# Changing a minibinder against a Helicobacter pylori DUF874 protein

The target was a DUF874 family protein from Helicobacter pylori, possibly just one domain of it.

Target sequence: ADDQSKKEVAETQKEAENARDRANKSGIELGQEKQKTEQEKQKTEQEKQKTEQEKQKTEQEKQKTIKTQKDFIKYMEQNCKENHGQFFIEKGGTKAGIGGIAIEIEAECKTPKPTKTNQTPIQPKHLPNSKQPHS

The site combined a helical stretch, from Glu61 to Asn83, with nearby strands and a loop around Ile98. The binder was an 86-residue miniprotein that approached it mainly through its first and third helices.

Starting binder: MKKKLSPDESENLIKAWKMYKKAQKAAQKVEKAKEKGASKKKIKKLLFKFKKLYRAFKKFVKKNGISKKVEKLIKIVEKELKILES

The predicted pose of the binder on its target:
């Protein structure tokens, strides 16, 4: 009876010690995991900042590319007008991912009869007159 | 400051723009395929098509004597090809 009670007390004390050891180990491991998580958070934040800088740089290159395309469209327009043609743009707007940026337009230059007899310029159903260039 | 182009040269500028757009659309297809994790075989096939359009664009521009006028567009496509090949 006393031996059984001592055995139960010893087992309970051993269980209490094992629980305390598990709690201490868990606390150390929690602290290590918190440090790891904080380091990963800092690393993620640094990668986020780097990604944001690269995004801004990519956006600048996109705008430079769009400007180059707009300048070329103006150049086509100027040359069309200088040859006494009328410049037409169909489907305006800018559509682009990072790769393969292209302003979605169809351009046409309708020239007077002397440049091409019997050649009919394309007659789109939509004729945007918002671009009326003056030379 | 500004050089007047003949009607044929003006028409060739418009054709060059169309070829530029075709090349850029092919580049978009390569980029989208890479983003979606398409197979290396599919990406290589799409890249080959983009390369072919770039070469045709450059060749047309050179043949018709408008290389200098289209140079910036050619460089845009060329830079994109280098990026997509890496």
């Amino acid at each position: 009876a006393d031996d059984q009670s001592k055995k139960e007390v010893a087992e309970t004390q051993k269980e209490a010690e094992n629980a305390r050891d598990r709690a201490n180990k868990s606390g150390i491991e929690l602290g290590q995991e918190k440090q790891k998580t904080e380091q990963e958070k800092q690393k993620t934040e640094q990668e986020k900042q780097k990604t944001e800088q690269e995004k801004q740089k990519t956006e600048q290159e996109k705008q430079k590319t769009i400007k180059t395309q707009k300048d070329f469209i103006k150049y086509m327009e100027q040359n069309c007008k200088e040859n006494h043609g009328q410049f037409f743009i169909e489907k305006g707007g800018t559509k682009a991912g990072i790769g393969g940026i292209a302003i979605e337009i169809e351009a046409e230059c309708k020239t007077p009869k002397p440049t091409k007899t019997n050649q009919t310029p394309i007659q789109p159903k939509h004729l945007p007159n918002s671009k009326q260039p003056h030379s | 400051m500004k050089k007047k182009l003949s009607p044929d040269e003006s028409e060739n500028l418009i054709k060059a723009w169309k070829m530029y757009k075709k090349a850029q659309k092919a580049a978009q297809k390569v980029e989208k395929a890479k983003e979606k994790g398409a197979s290396k075989k599919k990406i290589k096939k799409l890249l080959f098509k983009f390369k072919k359009l770039y070469r045709a664009f450059k060749k047309f521009v050179k043949k018709n004597g408008i290389s200098k006028k289209v140079e910036k567009l050619i460089k845009i496509v060329e830079k994109e090809l280098k990026i997509l090949e890496s």

All structures and binding outcomes here were computed, not measured. Each round altered the working design, meaning the best one so far, and was compared with it.

## Round 1: Alanine for Ser10, methionine for Trp17

With alanine in place of Ser10 and methionine in place of Trp17, the binder was predicted to fall far short of the working design. No reliable pose emerged.

Ser10 had only grazed the target, whereas Trp17 had lain against its Gln69, Phe72, Ile73, Met76, Ile103 and Ile105 and hydrogen-bonded to the Ile105 backbone. Methionine offers neither a broad ring nor a side-chain hydrogen bond donor, making it the likelier culprit, though neither change was tested alone.

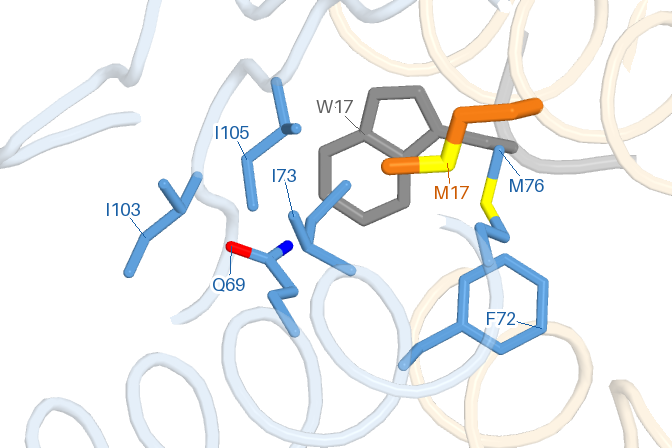
Methionine in place of Trp17 near the target's Phe72, Met76 and Ile105, with the old side chain gray, the new one orange and target residues blue. Dashes in these pictures mark polar contacts in a single prediction; some don't hold up in repeat predictions, and the text doesn't count them.

## Round 2: Arginine for Lys79

With arginine in place of Lys79, the binder was expected to bind about as tightly. In the third helix, lysine had formed a salt bridge with the target's Glu61. Arginine kept the positive charge but simply rested against that glutamate, and the starting design stayed.

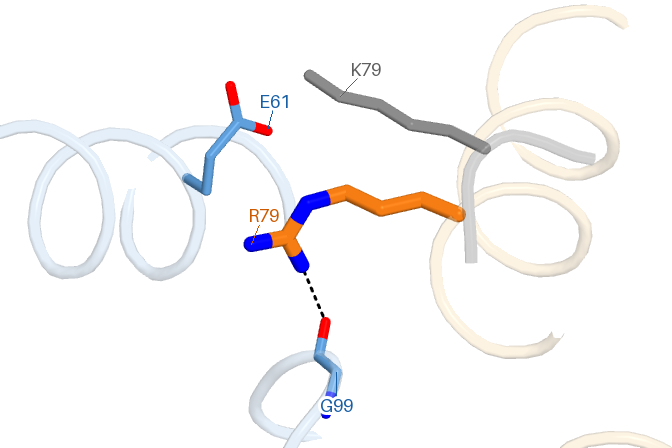
Arginine in place of Lys79, with the target's Glu61 and Gly99.

## Round 3: Tyrosine for Leu13, glutamine for Ile76

Benchmarked against the working design, the variant with tyrosine in place of Leu13 and glutamine in place of Ile76 ranked far lower for predicted binding. It had no dependable pose.

Leu13 had nestled against the target's Phe72, Tyr75 and Asn79, and Ile76 against its Thr65 and Thr68. Tyrosine may have been too bulky, or glutamine too polar, but the pairing left the cause open.

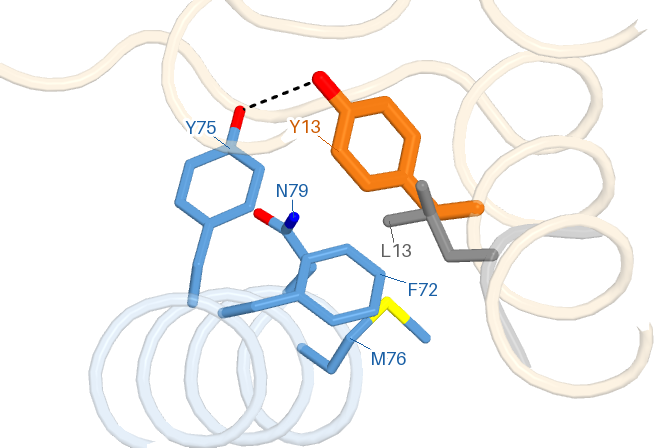
Tyrosine in place of Leu13, with the target's Phe72, Tyr75, Met76 and Asn79.

## Round 4: Asparagine for Ser10

With asparagine in place of Ser10, the binder roughly matched the working design in the prediction. The longer side chain settled against the target's Asn79, which serine had only brushed. Contacts elsewhere slipped, including the binder's Pro7 against the target's Asn83, and the change was not kept.

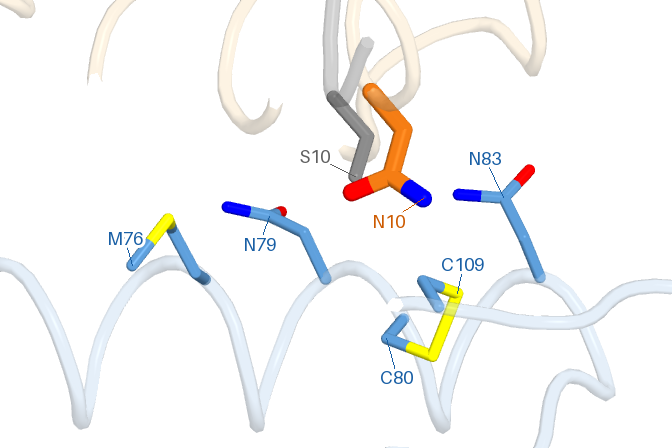
Asparagine in place of Ser10, with the target's Asn79, Cys80 and Asn83.

## Round 5: Histidine for Lys21

With histidine in place of Lys21, the modelled binder held on about as tightly. This first-helix lysine had hydrogen-bonded to the backbone of the target's Ile105 and formed a salt bridge with its Glu106. Histidine, shorter and mostly neutral, hardly reached either, suggesting that those bonds were dispensable. The working design stayed as it was.

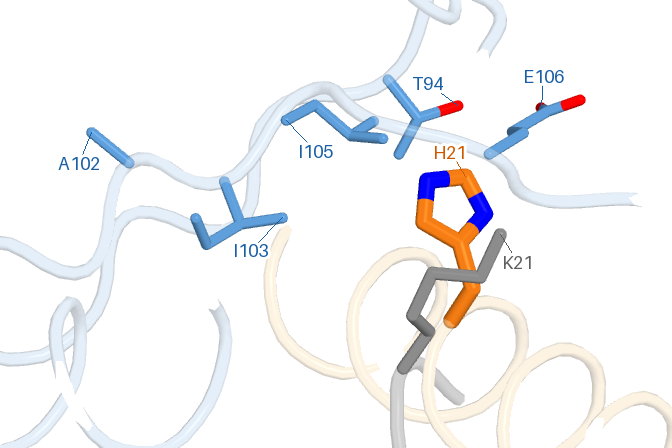
Histidine in place of Lys21, with the target's Ile105 and Glu106.

## Round 6: Threonine for Ser10, serine for Ile76

The variant with threonine in place of Ser10 and serine in place of Ile76 ranked about level with the working design for predicted binding.

Threonine improved on serine's glancing contact, leaning on the target's Asn79 and Cys80 and hydrogen-bonding to its Asn83. The small serine at position 76 gave up isoleucine's packing against the target's Thr65 and Thr68. Gain and loss may have cancelled, or neither mattered much. Neither change was kept.

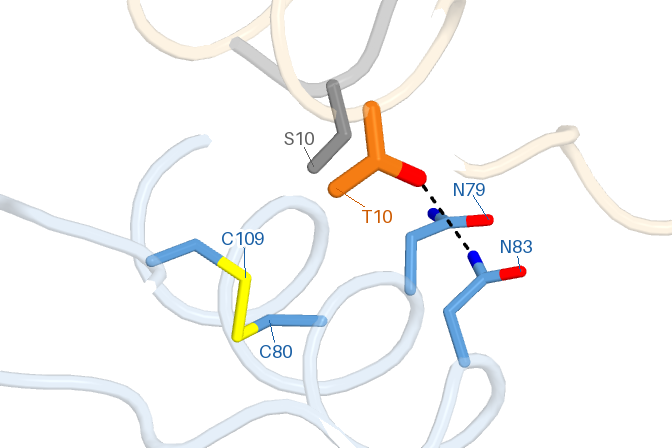
Threonine in place of Ser10, with the target's Asn79, Cys80 and Asn83.

## Round 7: Isoleucine for Val70

With isoleucine in place of Val70, the binder was computed to perform much like the working design. Both side chains met the target's Phe72 from the third helix. The extra carbon apparently added little to an existing hydrophobic contact, and valine stayed.

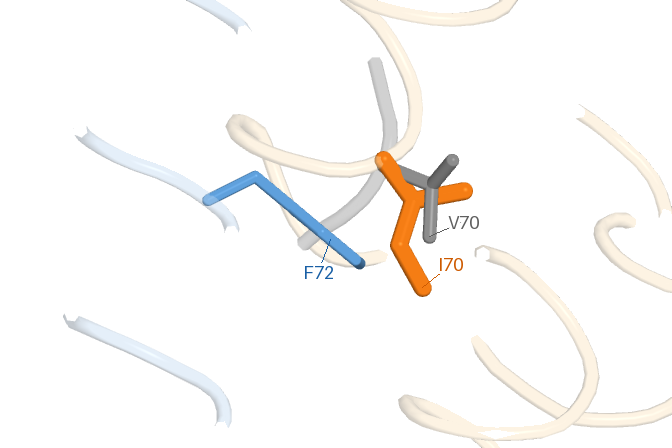
Isoleucine in place of Val70, with the target's Phe72.

## Round 8: Leucine for Tyr20

With leucine in place of Tyr20, expected binding was about the same. Tyrosine, in the first helix, had lain against the target's Gln69 and hydrogen-bonded to it and to the Ile101 backbone. Leucine made no lasting target contact. The binder's Lys21 shifted to bond with the target's Gln69 and Ile103 backbone, perhaps compensating. Tyrosine was retained.

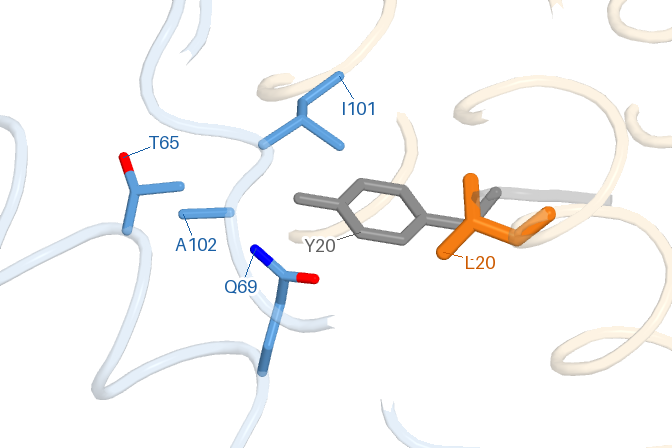
Leucine in place of Tyr20, with the target's Gln69 and Ile101.

## Round 9: Tyrosine for Glu9

Benchmarked against the working design, the variant with tyrosine in place of Glu9 ranked higher for predicted binding.

Glutamate, early in the first helix, had found no steady partner. Tyrosine packed against the target's Tyr75 and Asn79 and hydrogen-bonded to Tyr75. A ring with a polar tip plausibly suited this partly aromatic, partly polar surface.

Nearby, the binder's Leu5 moved to the target's Glu82, its Ser6 took over a backbone hydrogen bond to the target's Asn83, and its Ser10 bonded to the target's Asn79. This variant became the working design.

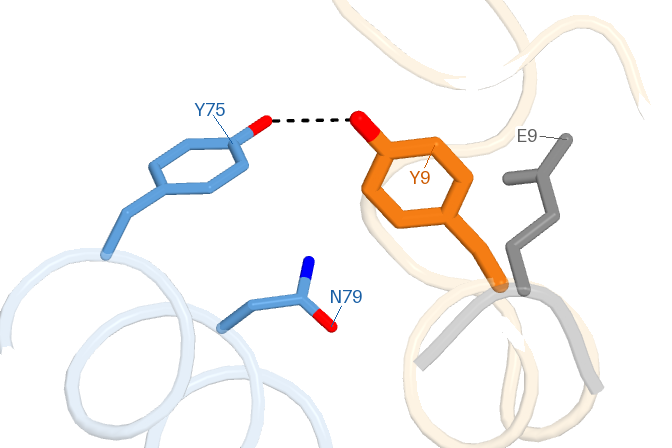
Tyrosine in place of Glu9, with the target's Tyr75 and Asn79.

## Round 10: Methionine for Gln24, aspartate for Glu31

With methionine in place of Gln24 and aspartate in place of Glu31, the binder was predicted to underperform the working design badly, and its pose shifted.

Gln24 had touched the target's Gly100 and Ala102 and hydrogen-bonded to the Ile101 backbone, while methionine held no steady contact. The shorter aspartate still met the target's Gly97 and Ile98 but lost glutamate's bonds to the Ile98 and Gly99 backbone. Losing these polar anchors together may have loosened the fit, though neither change could be blamed alone.

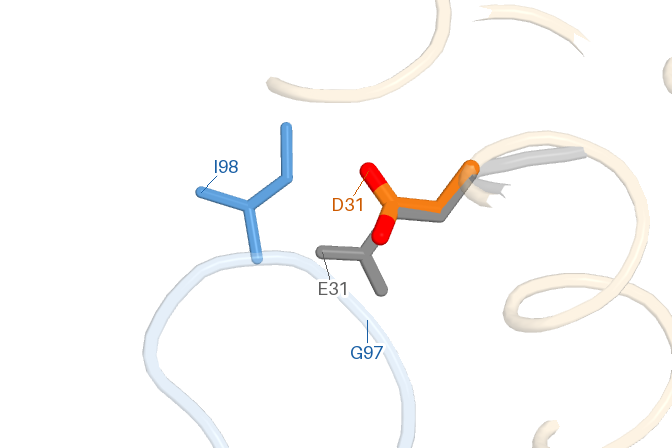
Aspartate in place of Glu31, with the target's Gly97 and Ile98 and the old binder laid onto the new pose.

## Round 11: Arginine for Lys79

With arginine in place of Lys79, now alongside Tyr9, the binder was expected to bind just about as tightly. This time arginine preserved the salt bridge to the target's Glu61. Either positive side chain seemed to serve, and lysine stayed.

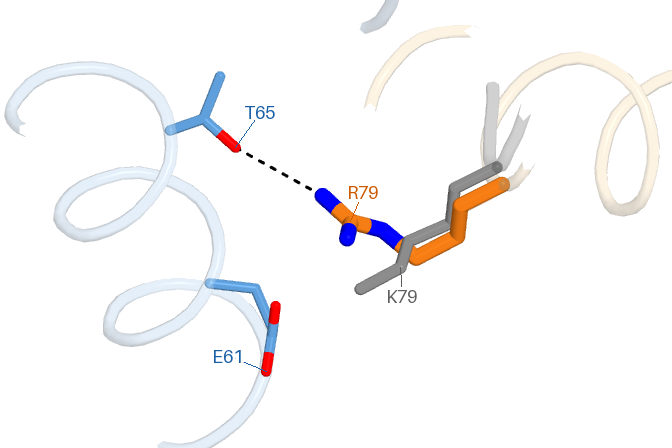
Arginine in place of Lys79, with the target's Glu61 and Thr65.

## Round 12: Serine for Tyr20

The variant with serine in place of Tyr20 ranked far below the working design for predicted binding, and no trustworthy pose was found.

Tyrosine had packed against and hydrogen-bonded to the target's Gln69. Since leucine had been tolerated without those contacts, albeit before Tyr9 arrived, their loss seemed an incomplete explanation. The position may need bulk or helix support, and serine supplies little of either.

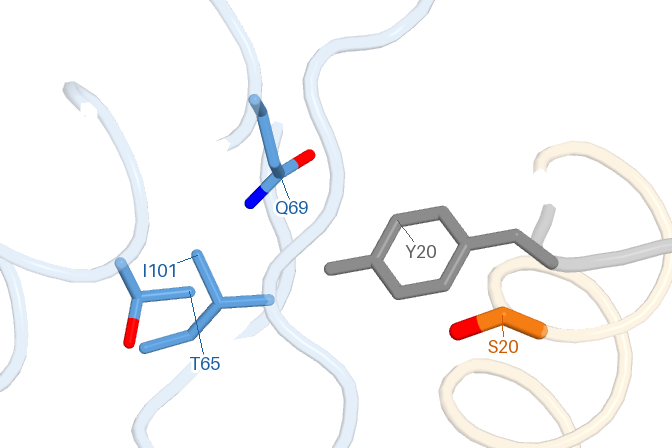
Serine in place of Tyr20, laid onto the earlier design's pose, with the target's Thr65, Gln69 and Ile101.

## Round 13: Asparagine for Leu5

With asparagine in place of Leu5, the modelled binder did far worse than the working design. Leucine, in the binder's opening loop, had rested on the target's Glu82, whereas asparagine found no stable contact. The pose moved, and the binder's Ser6 and Ser10 lost their hydrogen bonds to the target's Asn83 and Asn79. Leucine's nonpolar bulk may have steadied this end.

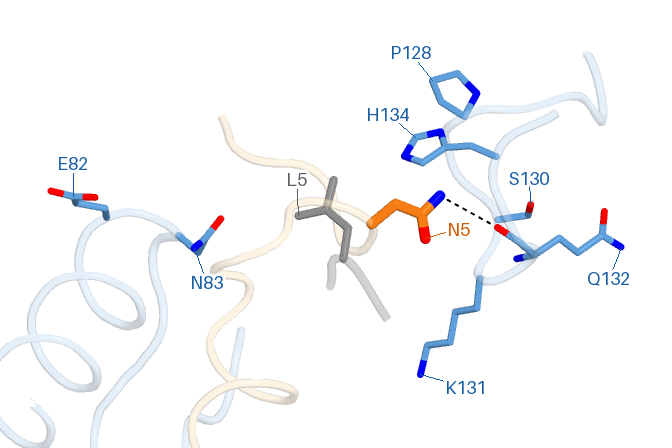
Asparagine in place of Leu5, with target residues including Glu82 and Asn83.

## Round 14: Leucine for Glu80

With leucine in place of Glu80, predicted binding hardly moved. This third-helix position traded a hydrogen bond to the backbone of the target's Gly100 for packing against its Ile98 and Gly99. The loop seemed to accept either kind of contact here, and glutamate remained.

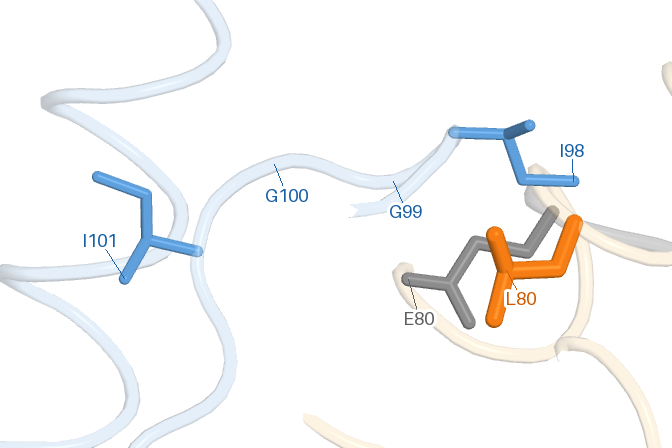
Leucine in place of Glu80, with the target's Ile98, Gly99 and Gly100.

## Round 15: Glutamine for Lys21, alanine for Val70

Benchmarked against the working design, the variant with glutamine in place of Lys21 and alanine in place of Val70 ranked higher for predicted binding.

Glutamine kept the hydrogen bond to the backbone of the target's Ile105, but lost lysine's packing there and its salt bridge to Glu106. Alanine, like valine, touched the target's Phe72. The binder's Leu73 and Glu80 gained contacts with the target's Thr68 and Gly99, respectively, while its Lys72 left Thr68.

A smaller residue may have let the third helix settle differently, but the contacts did not clearly explain the gain or credit either change. Both entered the working design.

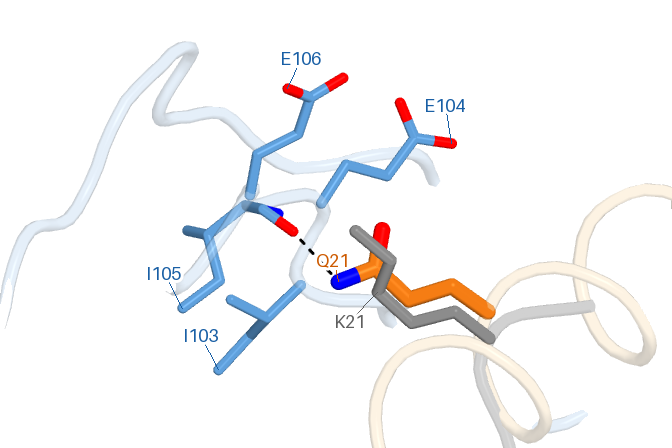
Glutamine in place of Lys21, with the target's Ile105 and Glu106.

## Round 16: Proline for Lys69

With proline in place of Lys69, the binder was predicted to keep pace with the working design. Proline met the target's Tyr75, as lysine had, though the binder's Ser67 and Ala70 lost their contacts. Proline often fits near the start of a helix, which may explain the tolerance. It was not adopted.

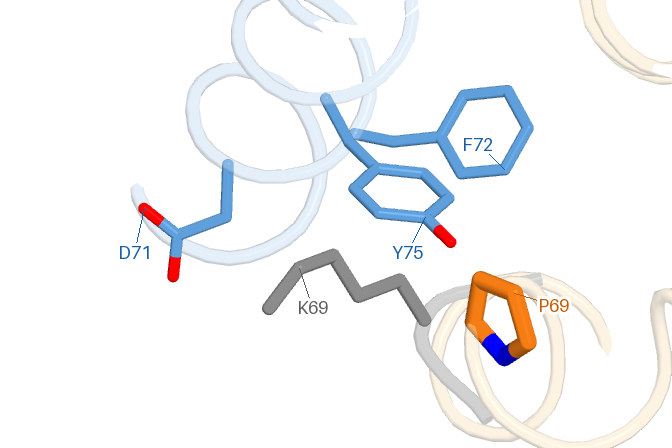
Proline in place of Lys69, with the target's Asp71, Phe72 and Tyr75.

## Round 17: Leucine for Ile74, arginine for Lys79

With leucine in place of Ile74 and arginine in place of Lys79, the binder was expected to bind about equally well. Neither residue at position 74 engaged the target steadily. Arginine kept the salt bridge to the target's Glu61 and added a hydrogen bond to its Thr65, without evident benefit. Both changes were set aside.

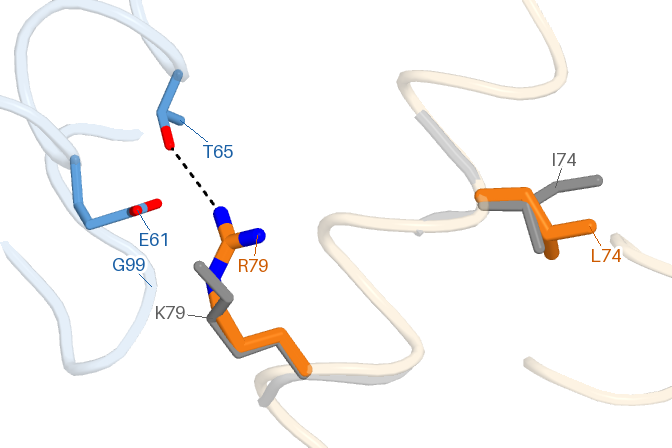
Leucine in place of Ile74 and arginine in place of Lys79, with the target's Glu61 and Thr65.

## The resulting design

The best design overall carried tyrosine in place of Glu9, glutamine in place of Lys21 and alanine in place of Val70. It was predicted to bind better than the starting design, with a confidently modelled interface.

Final binder: MKKKLSPDYSENLIKAWKMYQKAQKAAQKVEKAKEKGASKKKIKKLLFKFKKLYRAFKKFVKKNGISKKAEKLIKIVEKELKILES

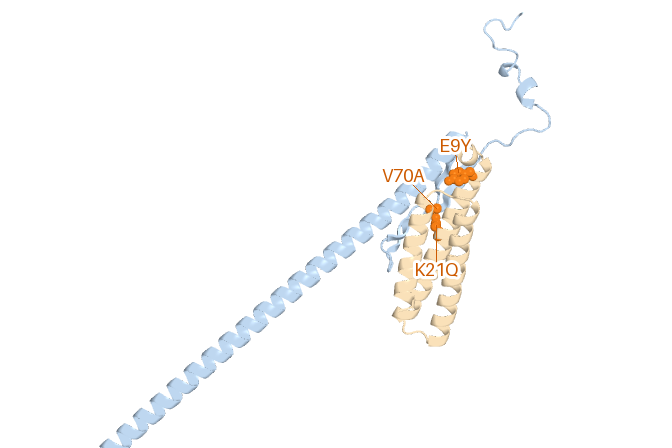
The whole final complex, with the target pale blue, the binder pale orange and the side chains that differ from the start as orange spheres.

## What this target wants

The predictions favored a hydrophobic center, with the binder's Leu13, Ile14, Trp17 and Leu73 covering the patch around the target's Phe72 and Met76. Tyrosine at binder position 9, against the target's Tyr75 and Asn79, gave the only predicted gain traceable to a single change. Neutral, polar Gln21 and small Ala70 were favored as a pair.

Toward the edges, the models preferred nonpolar leucine at binder position 5 and a sizeable side chain at 20. Lysine and arginine served equally at 79, opposite the target's Glu61, and positions 10, 69 and 80 allowed some variety.

The predictions argued against asparagine at 5 and serine at 20. They also counselled caution in replacing Trp17, Leu13, or Gln24 and Glu31 near the target's loop, although that evidence came only from paired changes. An extra hydrogen bond was not by itself enough to improve predicted binding.